The starting design is a 75-residue helical minibinder that lays its first helix across the target, a methylated-DNA--protein-cysteine methyltransferase from Oscillospiraceae.

Target: MKKYISSTFEIGQIVMIEEEGSLTNLFIPGENRTSAKRQKENAVEEETPVLRKAKEELREYFSGKRTSFTVPLAPKGTPFQQLVWNALLEIPYGETRTYRQIAEKTGNPKACRAVGAANSRNPIWIMIPCHRVIGKDGGLTGYAGGLDKKSFLLDLERKNSGEK

Starting binder: QSLLERLYDFLYEVHFQIIQALDRIDQNLDRIDENPNNGELVRRLRREIRILRRIIRELERIVRIVQRMIRRVQQ

In silico complex, binder last:
């Protein structure tokens, strides 16, 4: 039932997984998360229409031509994780928010630790923009995909927001 | 600090603990994959995963209780 593809982009090889017509995972193999082997368990390599759409939208994003995604997303997680990820989806392209600001959107500004933990477990990198959440001093903590990739994504968005 | 504030502080601490437990399960699963022939380690890690899953279920039950208390206070 699960289908996946792997393609190379500016930040490395990206694996995308879909289930029943929605993207459930987007990640770079070899990070500190559950291994790619576990995430691809019971998945077949096949470029479905939704995976082709996701790949095309990612290429447009990396080229600077796309600022939002239309591929349907179905991340799996606890209700609290879903609350945090939904708040991330509201952060506009080229903007950032602090962990405190996201915690306020989830109902309690003291929830920063829990928000950071949920942010770092984001299963659909880039399209759920966990890279747009920063520390209050501009620090790059709490990102699921590694700090060099977070910096790359933020620089890309900043450059292309100024070029409108 | 009001009762409502204390209930929310506790709720978010419980959510954090659930996520930490999920991380530990993932770490243990990765260690099993990296050491498939170490039967003693695999059995220990699987036992820890079972315990962590039970803890998560209890914490999720606590979440529901606390959310109900918050709703009552807000009436």
């Amino acid at each position: 039932m699960k289908k996946y593809i792997s393609s190379t982009f500016e930040i490395g090889q990206i694996v995308m997984i879909e289930e029943e017509g929605s993207l459930t995972n987007l990640f770079i193999p070899g990070e500190n998360r559950t291994s790619a082997k576990r995430q691809k368990e019971n998945a077949v390599e096949e470029e479905t229409p939704v995976l082709r759409k996701a790949k095309e939208e990612l290429r447009e994003y990396f080229s600077g031509k796309r600022t939002s995604f239309t591929v349907p997303l179905a991340p799996k997680g606890t209700p609290f994780q879903q609350l945090v990820w939904n708040a991330l989806l509201e952060i506009p392209y080229g903007e950032t928010r602090t962990y405190r600001q996201i915690a306020e959107k989830t109902g309690n500004p003291k929830a920063c630790r829990a928000v950071g933990a949920a942010n770092s477990r984001n299963p659909i990198w880039i399209m759920i923009p966990c890279h747009r959440v920063i520390g209050k001093d501009g620090g790059l903590t709490g990102y699921a995909g590694g700090l060099d990739k977070k910096s790359f994504l933020l620089d890309l968005e900043r450059k292309n927001s100024g070029e409108k | 600090q009001s009762l409502l504030e204390r209930l929310y502080d506790f709720l978010y601490e419980v959510h954090f603990q659930i996520i930490q437990a999920l991380d530990r399960i993932d770490q243990n699963l990765d260690r099993i994959d990296e050491n498939p022939n170490n039967g003693e380690l695999v059995r220990r890690l699987r036992r820890e995963i079972r315990i962590l899953r039970r803890i998560i279920r209890e914490l999720e039950r606590i979440v529901r209780i606390v959310q109900r208390m918050i709703r009552r206070v807000q009436q």

The binder's Tyr12, His15, Phe16 and Ile19 cover a largely nonpolar patch around the target's Phe80, Ala111, Ala114, Ala117 and Ala118. Its Glu13, Asp23, Asp26 and Asp33 pair with target arginines, and its Leu29 rests against the target's Arg38. All structures and binding effects here are computed, not measured. Each candidate carries substitutions in the best binder so far, the template, and is compared with it.

## Candidate 1

All told, the Tyr12→His, Phe16→Ser variant is predicted to bind far more weakly. It has no reliable pose. In the template, Tyr12 packs against the target's Phe80, Asn108 and Ala111, while Phe16 covers its Arg113, Ala114 and Ala117. Smaller, more polar side chains probably leave this surface poorly covered.

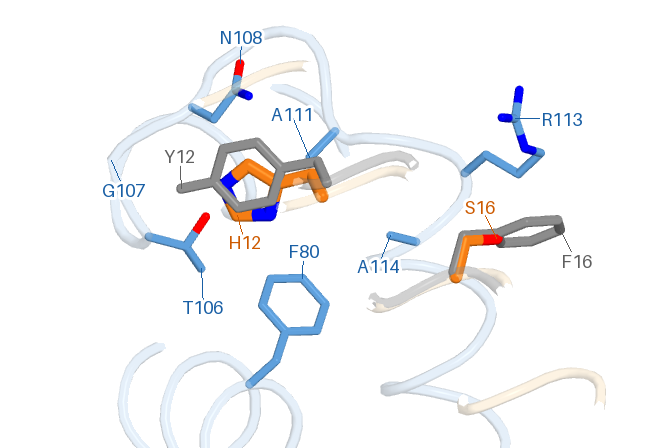
Tyr12→His and Phe16→Ser near the target's Phe80, Ala111, Arg113 and Ala114, with old side chains gray, new ones orange and target residues blue. These views use one predicted model apiece and draw its polar contacts as dashes; the text counts only contacts that most of the models share.

## Candidate 2

Here it is Asp9→Asn and Glu13→Arg that are tested: predicted binding worsens. Asn9 gains a hydrogen bond to the target's Asn108, but Arg13 finds no lasting partner where glutamate paired with the target's Arg113. Trading that salt bridge for like charges plausibly outweighs the gain.

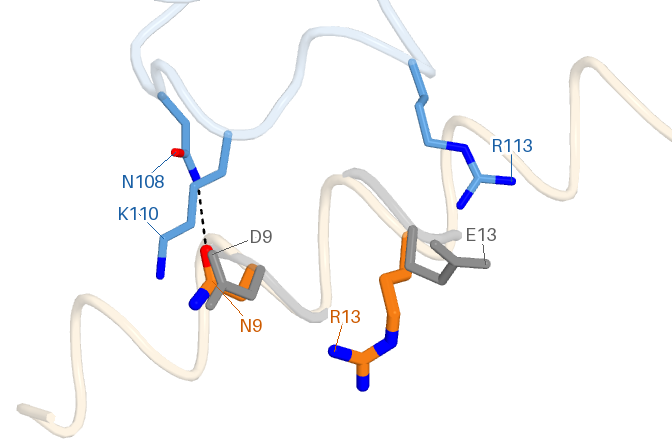
Asp9→Asn and Glu13→Arg beside the target's Asn108, Lys110 and Arg113.

## Candidate 3

The Phe16→Tyr, Leu22→Met variant's predicted affinity increases. Tyr16 keeps the ring's contacts with the target's Arg113, Ala114 and Ala117. Met22 settles against the target's Thr78, which leucine only grazed, perhaps because methionine is longer and more flexible. Either substitution could be responsible, and both enter the template.

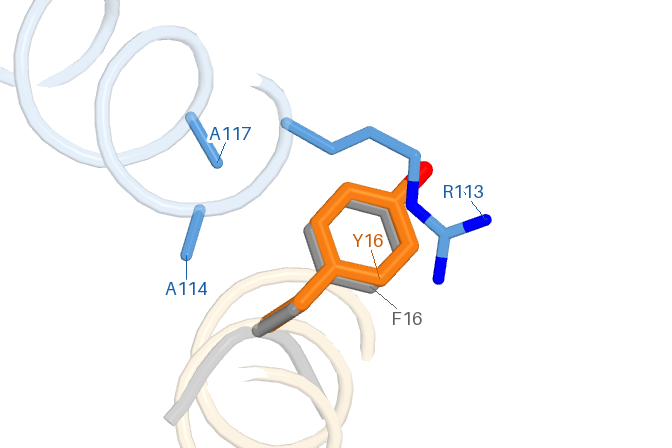
Phe16→Tyr against the target's Arg113, Ala114 and Ala117.

## Candidate 4

Overall, the His15→Asn, Asp23→Ile variant is expected to bind much more weakly. No convincing pose emerges. Position 15 gives up the ring that lay against the target's Phe80, and isoleucine cannot reproduce Asp23's pairing with the target's Arg121. Both losses may matter.

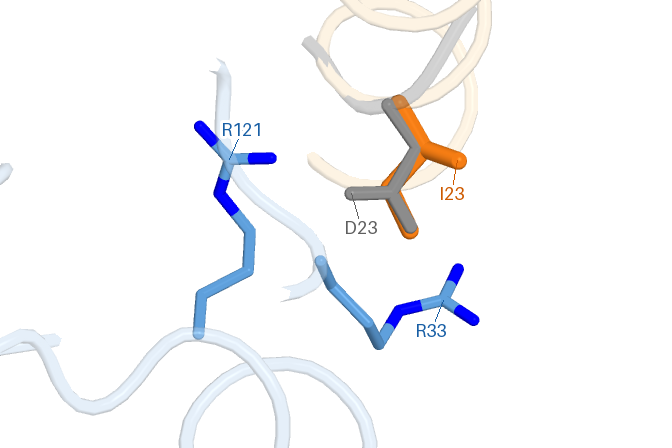
Asp23→Ile near the target's Arg33 and Arg121, with the variant laid onto the earlier design's pose.

## Candidate 5

Next come His15→Asn and Ile19→Glu: modelled binding worsens sharply. Again the placement is uncertain. Ile19 sits against the target's Phe80, Gln81, Ala117, Ala118 and Arg121, where partly burying a carboxylate would probably be costly. Asn15, shared with the previous candidate, is also suspect.

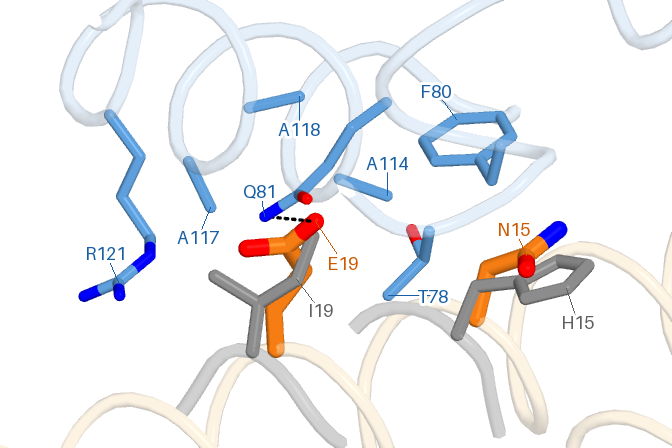
Ile19→Glu and His15→Asn near the target's Phe80, Gln81, Ala117 and Arg121.

## Candidate 6

With Tyr16→Ala, Met22→Ala and Asp33→Lys, computed affinity falls steeply. The binder has no dependable pose. The alanines remove side chains that packed against the target around Ala117 and Thr78, while lysine puts a positive charge where Asp33 paired with the target's Arg38. Their individual costs cannot be separated.

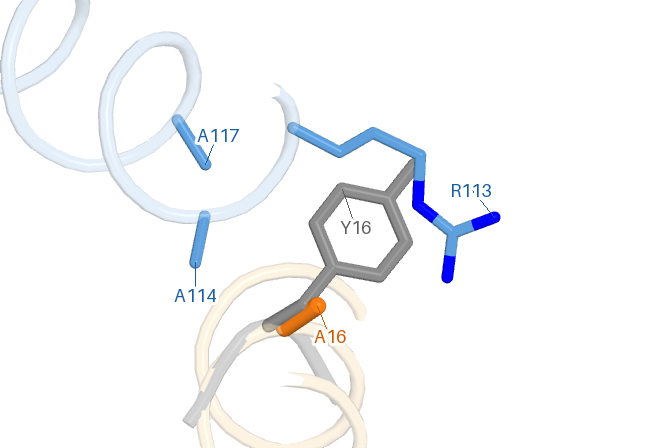
Tyr16→Ala near the target's Arg113, Ala114 and Ala117, with the variant laid onto the earlier design's pose.

## Candidate 7

Taken together, Asp9→Glu and Leu29→Trp give a variant predicted to bind more strongly. Trp29 lies against the target's Arg38, as leucine did, and its broad indole may suit the flat guanidinium group better. Glu9 only brushes the target's Lys110, and the binder's Tyr12 loses its hydrogen bond to the backbone of the target's Thr106. Both substitutions are carried forward.

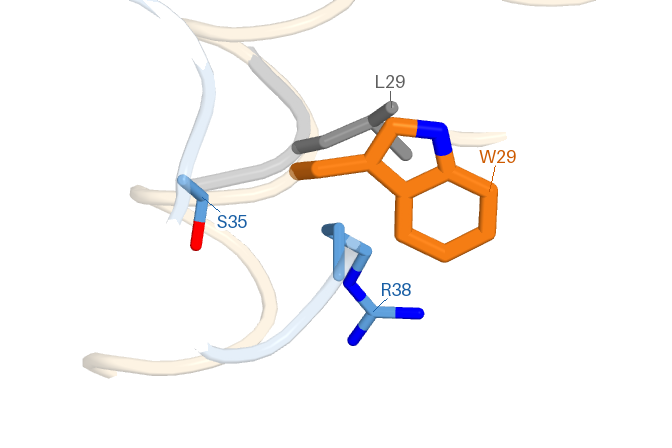
Leu29→Trp beside the target's Ser35 and Arg38.

## Candidate 8

The substitutions here are His15→Tyr and Ile19→Phe: predicted binding deteriorates severely. The model cannot place the binder with confidence. Both original residues touch the target's Phe80 from successive helical turns, so enlarging them together may crowd the interface.

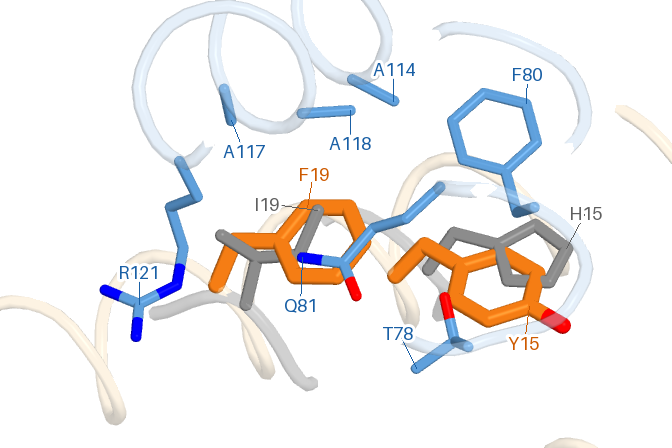
Ile19→Phe and His15→Tyr near the target's Phe80, Gln81, Ala117 and Ala118.

## Candidate 9

The Ile19→Phe, Asp23→Asn variant's expected affinity decreases. Phe19 touches the target's Ala117 and Arg121 but loses isoleucine's contacts with Phe80, Gln81 and Ala118, suggesting a poor fit. The target's Ala114 also passes from the binder's Tyr16 to its Tyr12. Asn23 replaces the salt bridge to the target's Arg121 with a hydrogen bond and packs against the target's Arg33.

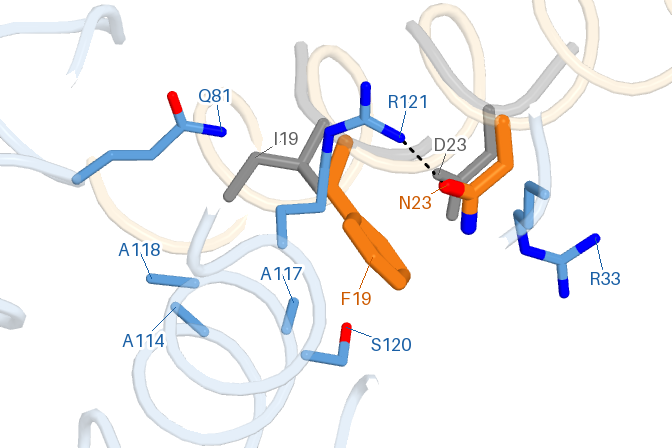
Ile19→Phe and Asp23→Asn among the target's Arg33, Gln81, Ala117 and Arg121.

## Candidate 10

All told, the Tyr8→Met, Asp33→Asn, Glu60→Arg variant is predicted to bind far more weakly. Asn33 loses the salt bridge to the target's Arg38. Positions 8 and 60, the latter on the second helix, only skim the target before and after, and the binder's Tyr12 regains its hydrogen bond. These contacts hardly explain so large a drop.

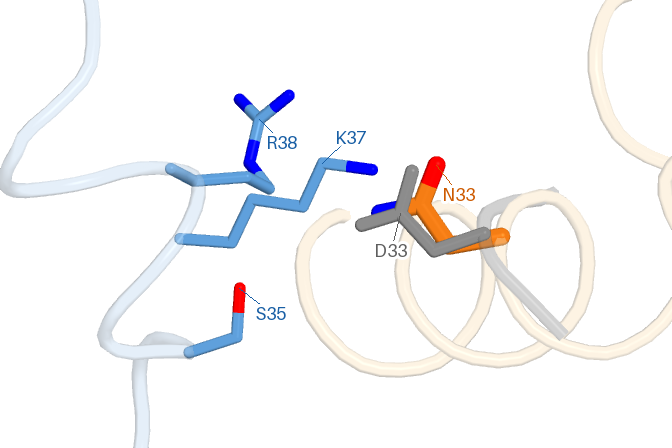
Asp33→Asn near the target's Ser35, Lys37 and Arg38.

## Candidate 11

Now it is Asp33→Asn with Glu60→Gln: modelled binding holds about level. Asn33 packs against the target's Lys37, while the binder's Asp26 takes up a salt bridge with the target's Arg38, possibly compensating. Gln60 remains peripheral. Asn33 alone therefore seems unlikely to explain the previous result. The template is unchanged.

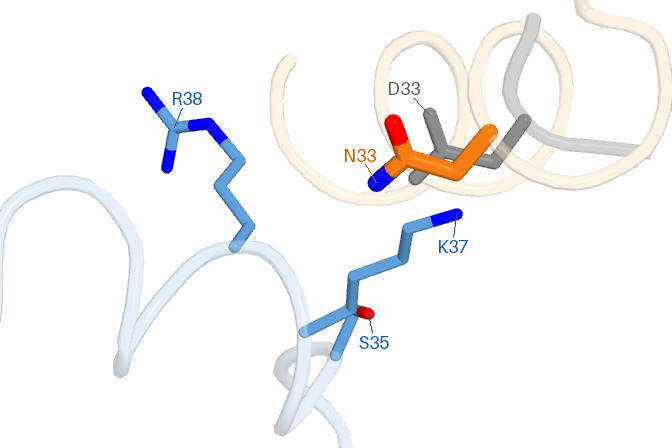
Asp33→Asn with the target's Ser35, Lys37 and Arg38.

## Candidate 12

For Trp29→Val with Asp33→Phe, predicted affinity decreases. Val29 still touches the target's Arg38 but offers less surface, and Phe33 rests against the target's Glu41 in place of the salt bridge. A new hydrogen bond from the binder's Asp30 to the target's Thr34 apparently does not compensate.

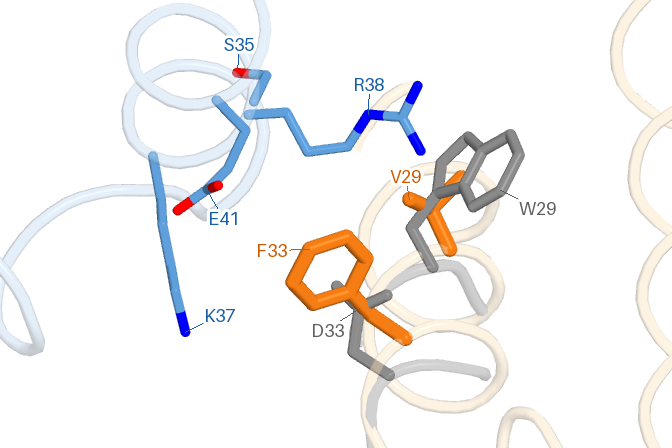
Asp33→Phe and Trp29→Val near the target's Lys37, Arg38 and Glu41.

## Candidate 13

Overall, the Tyr16→Phe, Ile19→Asn, Asp23→Asn variant is computed to bind more strongly. Phe16 keeps the ring's usual contacts. Asn19 hydrogen-bonds to the target's Gln81 and Ala117 backbone while packing against Ala117 and Arg121, so a compact, neutral amide seems to satisfy polar groups that isoleucine could only cover. Asn23 behaves as in candidate 9. The binder's Asp26 also gains contact with the target's Arg33, and its Asp33 a hydrogen bond to the target's Ser35. All three substitutions enter the template, with the credit undivided.

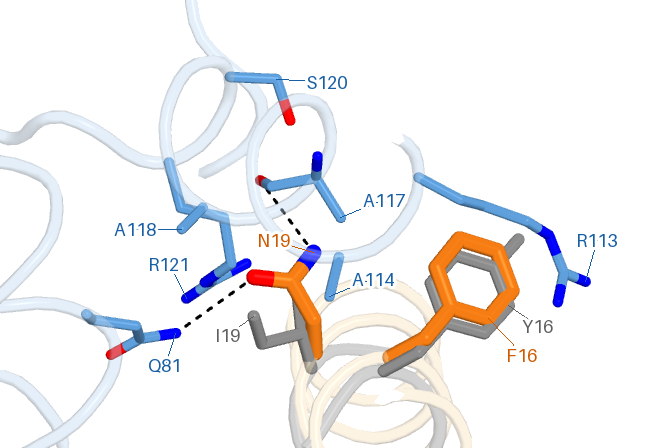
Ile19→Asn and Tyr16→Phe against the target's Gln81, Arg113, Ala117 and Arg121.

## Candidate 14

This time it is Glu9→Asp, His15→Tyr and Asn19→Phe: expected binding worsens drastically. No credible pose remains. Phenylalanine cannot make Asn19's hydrogen bonds, and the two enlarged residues repeat candidate 8's pairing. The shorter Asp9 may also miss the target's Lys110, with which Glu9 now forms a salt bridge.

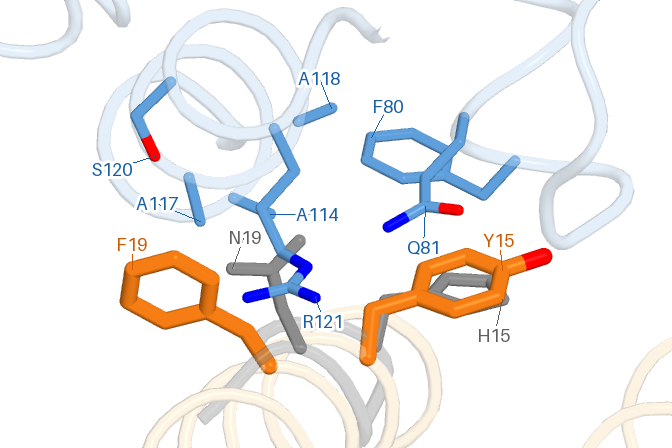
Asn19→Phe and His15→Tyr near the target's Phe80, Gln81, Ala117 and Arg121.

## Candidate 15

The His15→Tyr, Phe16→Tyr variant's modelled affinity decreases. Tyr15 still packs against the target's Phe80, but Tyr16 lacks phenylalanine's contact with the target's Ala114. Since Tyr16 made that contact in earlier templates, its new neighbors may be shifting it.

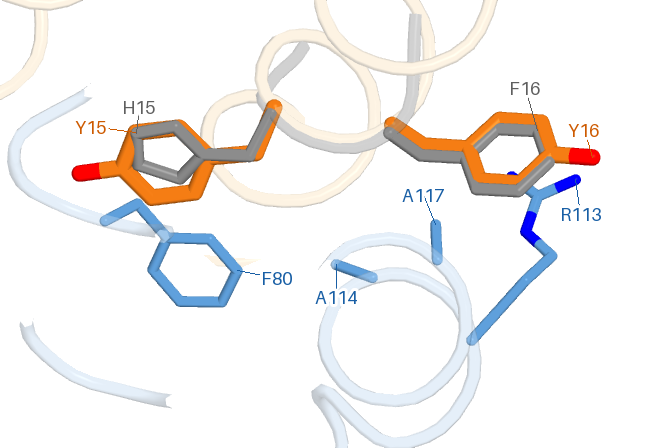
His15→Tyr and Phe16→Tyr against the target's Phe80, Arg113, Ala114 and Ala117.

## Candidate 16

All told, the Asn19→Phe, Val66→Thr variant is predicted to bind much more weakly. Phe19 keeps the packing against the target's Ala117 and Arg121 but forfeits the hydrogen bonds. The binder's Phe16 cedes the target's Ala114 to Tyr12, and its Asp26 leaves the target's Arg33. Position 66 has no persistent target contact either way, making Phe19 the likelier cause, although an effect on the binder's fold remains possible.

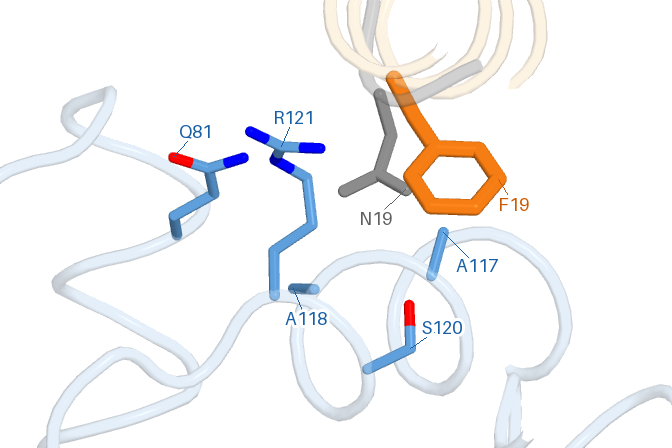
Asn19→Phe beside the target's Gln81, Ala117, Ala118 and Arg121.

## What the target wants

The best design is candidate 13, with a confidently modelled interface and far stronger predicted binding than the start. It carries Asp9→Glu, Ile19→Asn, Leu22→Met, Asp23→Asn and Leu29→Trp, with position 16 back to phenylalanine.

Final binder: QSLLERLYEFLYEVHFQINQAMNRIDQNWDRIDENPNNGELVRRLRREIRILRRIIRELERIVRIVQRMIRRVQQ

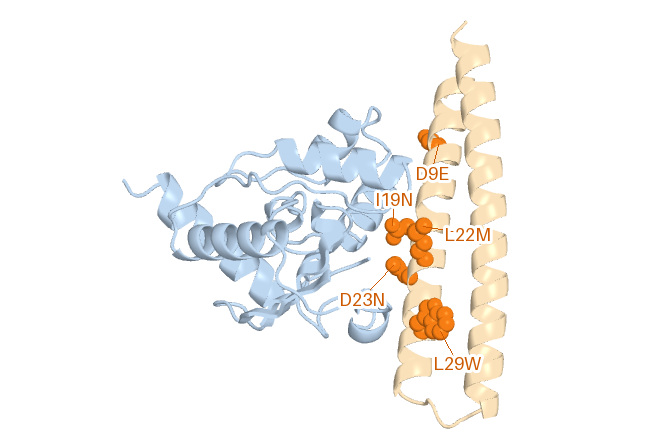
The final complex, with the target pale blue, the binder pale orange and side chains that differ from the start as orange spheres.

Because substitutions came in groups, individual preferences are inferences. The predictions favor rings at binder positions 12, 15 and 16 over the target's Phe80 and nearby alanines: tyrosine at 12, histidine at 15, and phenylalanine or tyrosine at 16. Position 19 suits a compact, uncharged residue, with asparagine able to hydrogen-bond to the target's Gln81 and Ala117 backbone.

Around this core, the predictions favor complementing the target's positive charges. The binder's Glu9, Glu13, Asp26 and Asp33 pair with the target's Lys110, Arg113, Arg121 and Arg38, respectively, although asparagine can be tolerated at 33. The binder's Met22 and Asn23 also meet Arg121, and its Trp29 offers Arg38 a broad aromatic face.

The modelling argues against phenylalanine or glutamate at 19, asparagine or tyrosine at 15, small side chains at 16 or 29, isoleucine at 23, and positive charges at 13 or 33, where the binder faces target arginines.